The starting design is a 90-residue minibinder that lays a β-sheet against helices of its target, 50S ribosomal protein L17 from the Parcubacteria group.

Target sequence: MFSIKRKFHRKVGQRRNFVRILAHDLIMHERMETTDARAREVRPVVEKLVTIAKRQQLASLRLLLRRLPVDAANKLYYDIAPKYKERKGGYLRIVKMSGYRKRDAAQKAVVSFV

Starting binder sequence: DEDDLREVRRIARRARRESRDGRRVTVRGRLRGDDFRLRVRRNIAYDTFAGEARLRDDNEIVHLFAKRNRDGELIAYLDYRGERFKVRVD

Modelled complex:
Amino acid sequence: MFSIKRKFHRKVGQRRNFVRILAHDLIMHERMETTDARAREVRPVVEKLVTIAKRQQLASLRLLLRRLPVDAANKLYYDIAPKYKERKGGYLRIVKMSGYRKRDAAQKAVVSFV
Amino acid sequence: DEDDLREVRRIARRARRESRDGRRVTVRGRLRGDDFRLRVRRNIAYDTFAGEARLRDDNEIVHLFAKRNRDGELIAYLDYRGERFKVRVD
Repeated sequence: MFSIKRKFHRKVGQRRNFVRILAHDLIMHERMETTDARAREVRPVVEKLVTIAKRQQLASLRLLLRRLPVDAANKLYYDIAPKYKERKGGYLRIVKMSGYRKRDAAQKAVVSFV
Repeated sequence: DEDDLREVRRIARRARRESRDGRRVTVRGRLRGDDFRLRVRRNIAYDTFAGEARLRDDNEIVHLFAKRNRDGELIAYLDYRGERFKVRVD
């Protein structure tokens, strides 16, 4: 009889927590140096959160609080998102860092609010 | 009005002072005849604080958030009955 291995729900939760940590750091510093892969993973997540925050409703803040630590959710809602009232997307920029010289080294990038 | 801004600034100053050591604190607030108790939490690492209260008569939520701007000034936001106050605390 063959065994069937099931994927653990903790792997999904660990990925969510990892992205939550990256988003927290990016929101609090408004700029983050990381690998290009991580920057590309976090950018769509945070841009979606900016779109939610731009609605400026209590329900929006509650959604942010479910996905972000309290200080990041509040900062995005009160400070960052209002700056983008007139902008319809593209709130984050990724710039690859020069000096990617090794084939095995992770490409570094800076992700920042525009 | 100016009296409202003064009261909001007073609430934020009290919240800053009483949460200095990172403990969760309850801070009294008074605005436009409402008397409420904000449960405030500070994040020491980022020098921010946030709190909320429920108003007695209708259970509406008051939200407080404060952070430093690029110039190092402490800026506080208070959402109260659909109105947002923004004050410089320092």

Binder F65 rests on target N74, K75 and Y78, while binder Y77, D79 and R84 also gather around target Y78. Binder H63 meets target L58 and L61, and the loop residue Y46 reaches target H24, M28 and H29. All structures and changes in binding here are computed, not measured. Each trial mutates the template, the best design so far, and is compared with it.

Trial 1 makes N43E/A50T. Binder N43 hydrogen-bonds to target D71, and A50 grazes target V70 and N74. Predicted binding is greatly reduced, and no reliable pose emerges. Glutamate may repel target D71, though neither mutation is tested alone.

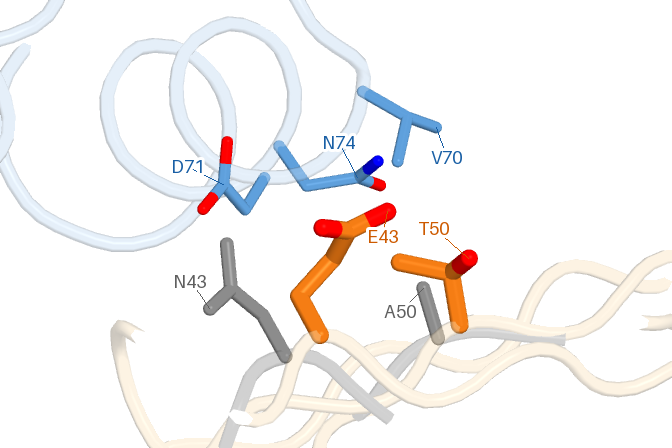
N43E/A50T beside target V70, D71 and N74, with old side chains gray, new ones orange and target residues blue. In every panel, a dashed line is a polar contact in that particular model; the description keeps to bonds found in a majority of the models.

Trial 2 tries K67F on strand 4, where the lysine touches target K75 and forms a salt bridge with target D79. The mutation is predicted to be helpful and enters the template. Phenylalanine lies against both residues, probably covering the hydrocarbon stem of target K75 while removing a repulsion between lysines.

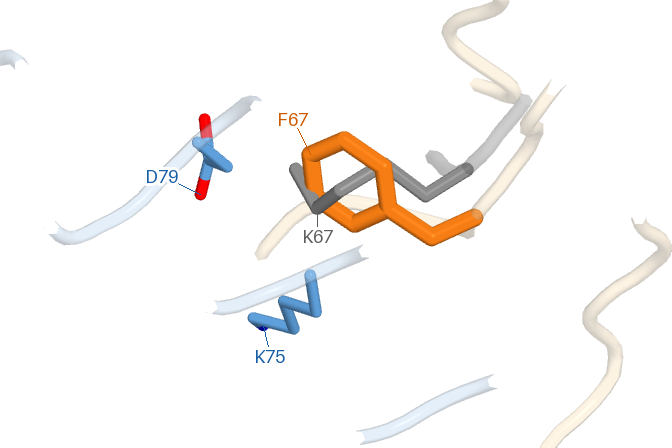
K67F with target K75 and D79.

Trial 3 is F67E/R84M, replacing that ring and an arginine that hydrogen-bonds to target Q56 and leans on target Y78. The pair is predicted to be very harmful. The binder cannot be placed with confidence, but an acid facing target D79 is a plausible cause.

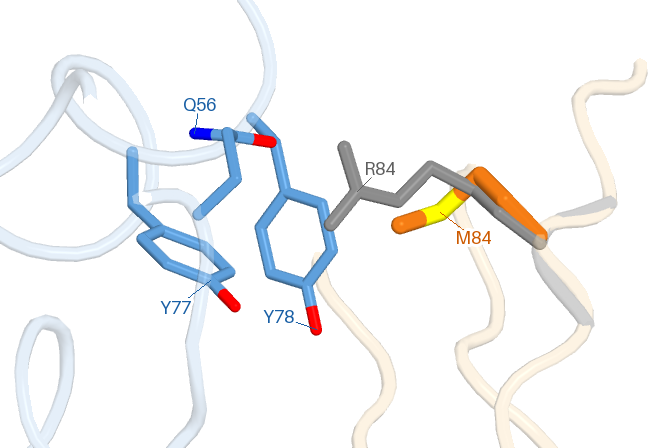
R84M laid onto the earlier pose, with target Q56, Y77 and Y78.

In trial 4, F65M/R84K changes the same arginine and the ring lying across target D71, N74, K75 and Y78. Predicted binding is reduced. Each new side chain touches only target Y78, the binder shifts, and its H63 leaves target L58 and L61. Flexible methionine may be a poor substitute for a flat ring.

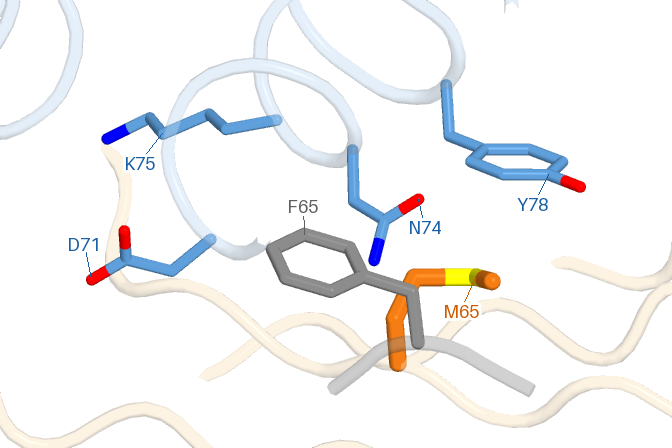
F65M with target D71, N74, K75 and Y78.

Trial 5 introduces Y46R/G51D. In the template, Y46 touches target H24, M28 and H29 and hydrogen-bonds to target D25, while G51 has no lasting contact. Predicted binding is essentially unchanged, so the template stays. Neither new residue holds onto the target, suggesting that the tyrosine's contacts contribute little.

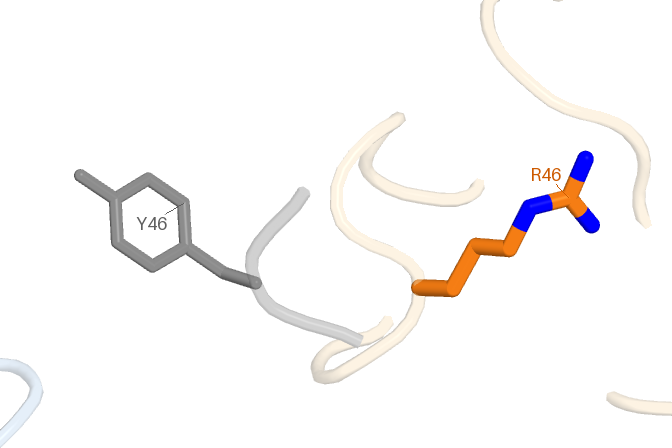
Y46R, with the old binder laid onto the new pose.

Trial 6, F67H/Y77R, alters the binder ring on target K75 and D79 and a binder tyrosine on target Y78. Together they are predicted to be harmful. R77 gains a salt bridge to target D79, but H67 loses target K75 and binder F65 loses target Y78. The lost packing may outweigh the new charge pair.

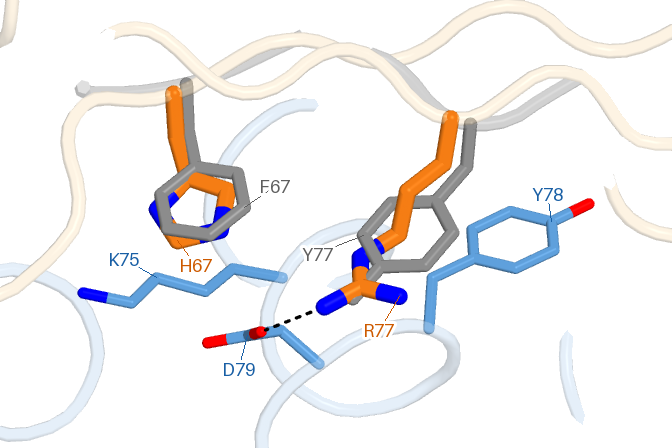
F67H/Y77R with target K75, Y78 and D79.

Trial 7 makes Y46Q, in the loop facing target H24, D25, M28 and H29. It is predicted to be harmless, but is not carried forward. Glutamine touches target H24, M28 and D71, and the ring again appears dispensable.

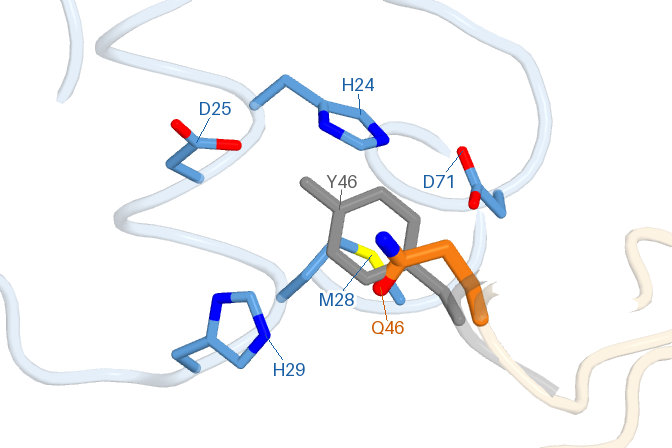
Y46Q with target H24, D25, M28, H29 and D71.

With F65Y/F67L, trial 8 changes both phenylalanines along the target helix from D71 to D79. Predicted binding is reduced. Y65 no longer touches target D71, and L67 keeps target D79 but loses K75. The added hydroxyl may fit poorly, or leucine may cover too little surface.

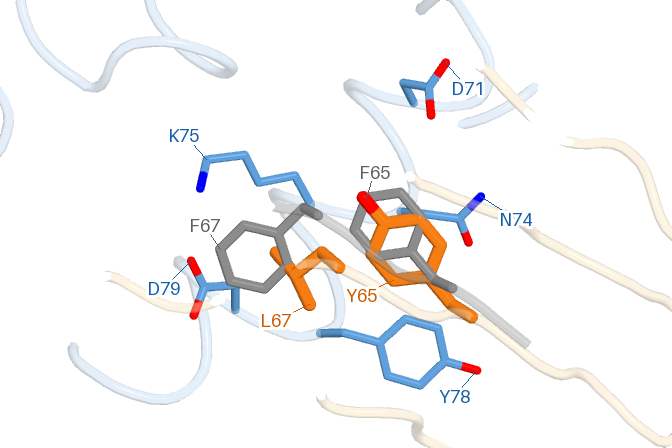
F65Y/F67L with target D71, N74, K75, Y78 and D79.

Trial 9 replaces the same two rings, which share target K75, through F65H/F67V. The result is sharply reduced predicted binding, without a trustworthy pose. A polar ring and a short branched side chain presumably offer too little nonpolar surface.

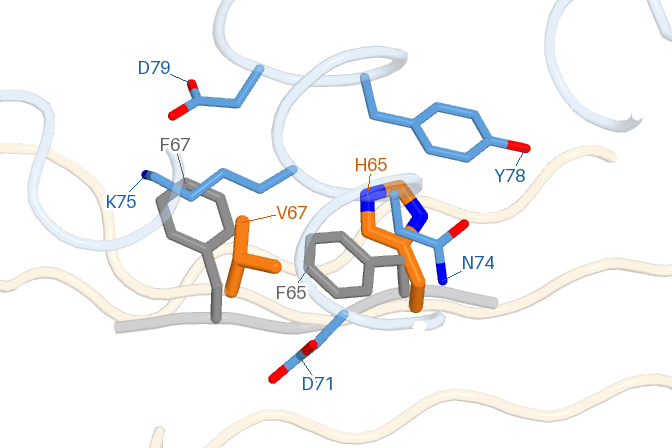
F65H/F67V with target D71, N74, K75, Y78 and D79.

Trial 10 tests F65M alone, removing the ring from target D71, N74, K75 and Y78. This is predicted to be very harmful. Methionine retains only target N74 and Y78, and binder H63 again leaves the target leucines. The ring likely helps seat the sheet, although the contacts do not explain why the loss is milder alongside R84K.

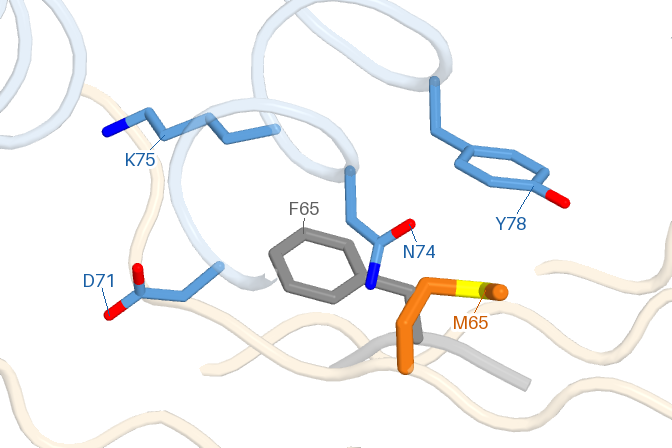
F65M beside target D71, N74, K75 and Y78.

Trial 11, N43R/F65Y, mutates two residues that meet target D71, one with a hydrogen bond and one with its ring. Predicted binding is greatly reduced. R43 forms a salt bridge to target D71, but binder Y65 and T48 both lose touch with it. The bulkier side chains may disturb the close fit there.

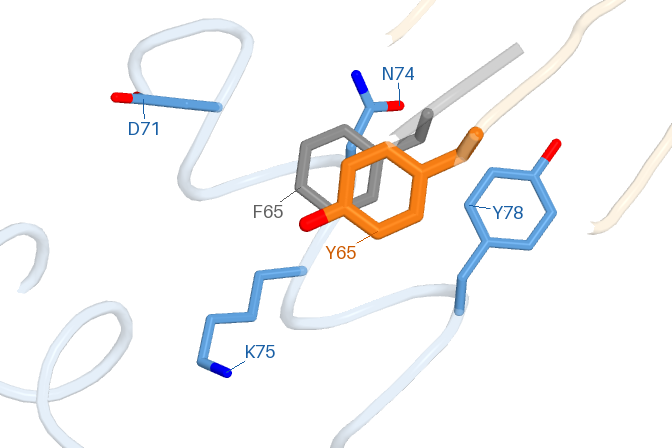
F65Y with target D71, N74, K75 and Y78.

Trial 12 makes G29A/A50V. Binder G29, on strand 1, has no regular target contact, and A50, on strand 3, only brushes target V70 and N74. Predicted binding is improved, and both mutations join the template. V50 now sits against those two residues and binder Y77 reaches target D79, while A29 stays off the interface. Valine plausibly fills a gap and alanine may steady its strand, but their effects cannot be separated.

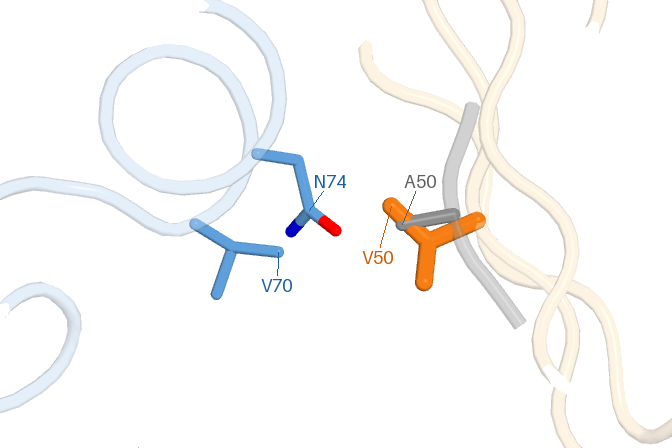
A50V with target V70 and N74.

In trial 13, Y46F/F67Y removes a hydroxyl from the ring on target H24 and M28 and adds one to the ring on target K75 and D79. The exchange is predicted to be harmful. Both rings keep those partners and Y67 hydrogen-bonds to target D79, but binder Y77 loses that aspartate and F65 loses target D71. The new bond may come at the expense of neighboring packing.

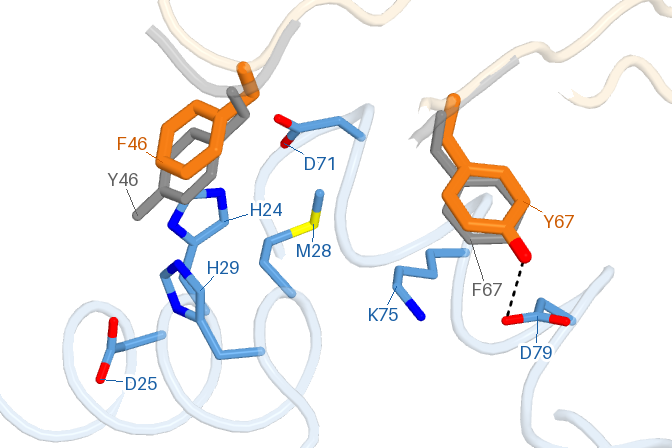
Y46F/F67Y with target H24, D25, M28, H29, D71, K75 and D79.

Trial 14 tries L31F/I44G, at strand and loop positions without persistent target contacts. The pair is predicted to be helpful and is carried forward. Neither new residue engages the target, yet binder T48 gains a hydrogen bond to target D71, V50 touches it too, and Y46 regains target H29. The effect is presumably indirect, through adjustment of the binder's fold.

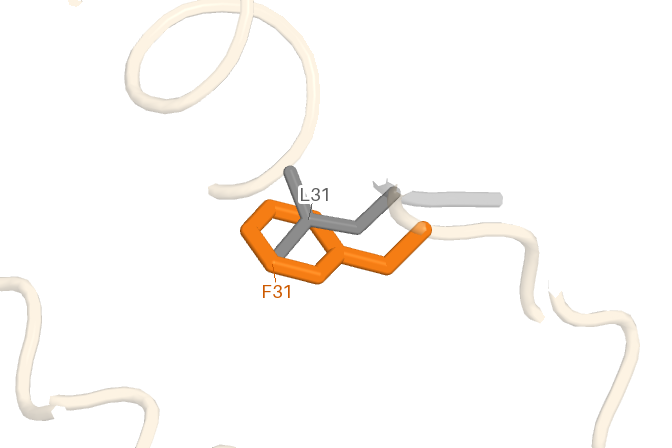
L31F, with no target residue near enough to draw.

Trial 15 is T48R/F67I, changing the threonine bonded to target D71 and the ring over target K75 and D79. Predicted binding is strongly reduced. R48 reaches target M28 and forms a salt bridge with target D71, while I67 loses target D79 and binder Y46 loses target H24, D25 and H29. Arginine may crowd the loop, and isoleucine may lack the ring's reach.

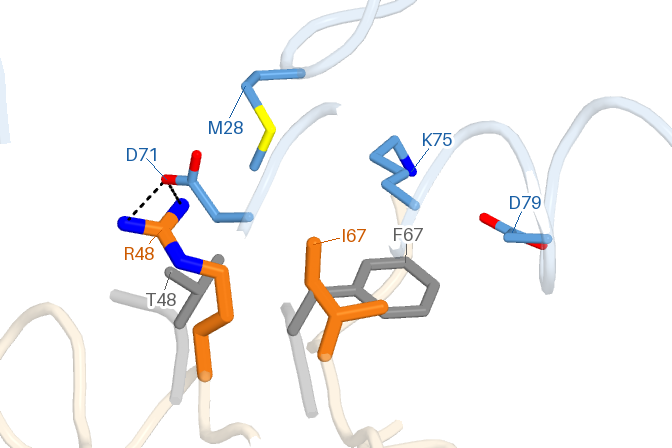
T48R/F67I with target M28, D71, K75 and D79.

Trial 16, T48S/R84Y, changes that threonine and the arginine that now hydrogen-bonds to target Q56 and Y77 and rests on target Y78. These mutations are predicted to be very harmful. S48 keeps its bond to target D71, whereas Y84 bonds to target Y78 and gives up the other two partners. The pose shifts, perhaps because the arginine helps fix the binder's orientation.

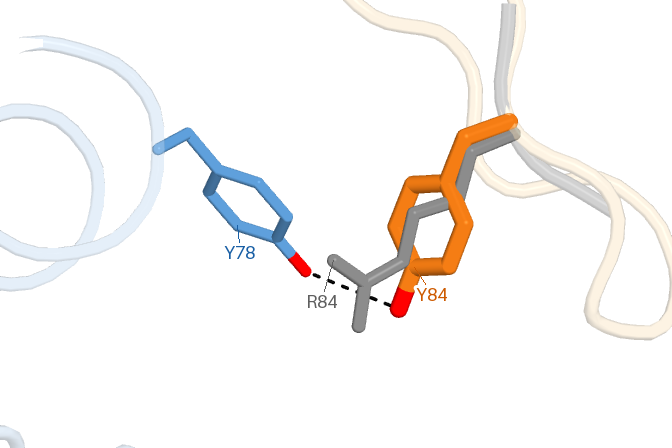
R84Y with target Y78, the old binder laid onto the new pose.

Trial 17 makes Y77F on strand 5, where the binder tyrosine lies against target Y78 and D79 and hydrogen-bonds to the latter. Predicted binding is about unchanged, and the template is retained. Phenylalanine touches both residues without the bond, so the hydroxyl seems to add little.

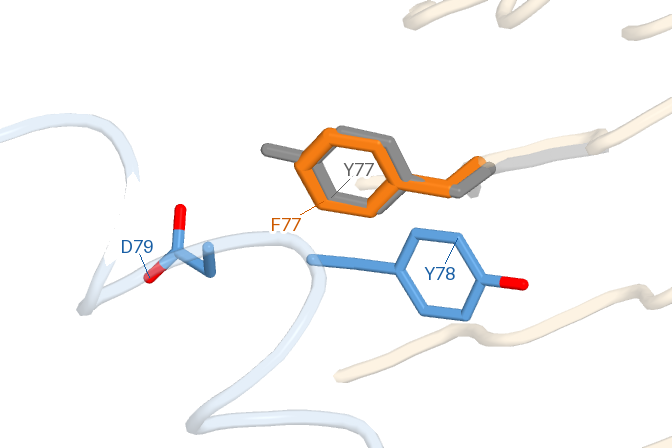
Y77F with target Y78 and D79.

Trial 18 reverses two charges with R41E/R70E. Binder R41 skims target V70, and binder R70 skims target H29 and R31. The pair is predicted to be harmless and is not adopted. E41 keeps its faint contact and E70 has no lasting one, suggesting that both are too peripheral for charge to matter much.

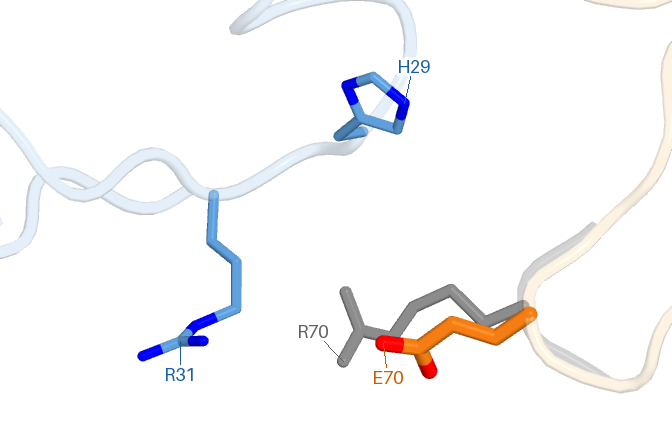
R70E with target H29 and R31.

The best design is the template from trial 14, carrying G29A/L31F/I44G/A50V/K67F. Its predicted binding is greatly improved over the start, and its interface is modelled with confidence.

Final binder sequence: DEDDLREVRRIARRARRESRDGRRVTVRARFRGDDFRLRVRRNGAYDTFVGEARLRDDNEIVHLFAFRNRDGELIAYLDYRGERFKVRVD

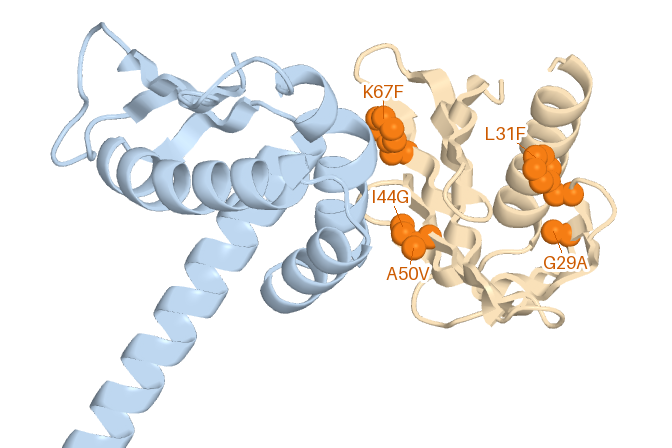
The final complex, with the target pale blue, the binder pale orange and side chains that differ from the start as orange spheres.

Against this target, the predictions favor close nonpolar packing along the helix from V70 to D79. That means phenylalanine at binder positions 65 and 67, and probably valine at 50. Around them, they favor keeping the compact, neutral N43 and T48 bonded to target D71, binder H63 and D79 bonded to target Y78, and R84 reaching target Q56 and Y77. Either tyrosine or phenylalanine serves at binder position 77, while binder positions 41, 46, 51 and 70 tolerate change. Binder A29, F31 and G44 may support the interface indirectly.

The predictions argue against replacing either central phenylalanine, even with tyrosine, and against placing acids opposite target D71 or D79, although most of that evidence comes from paired mutations. They also discourage trading packing for charge pairs: every variant that gains a salt bridge to these aspartates loses other contacts and has reduced predicted binding.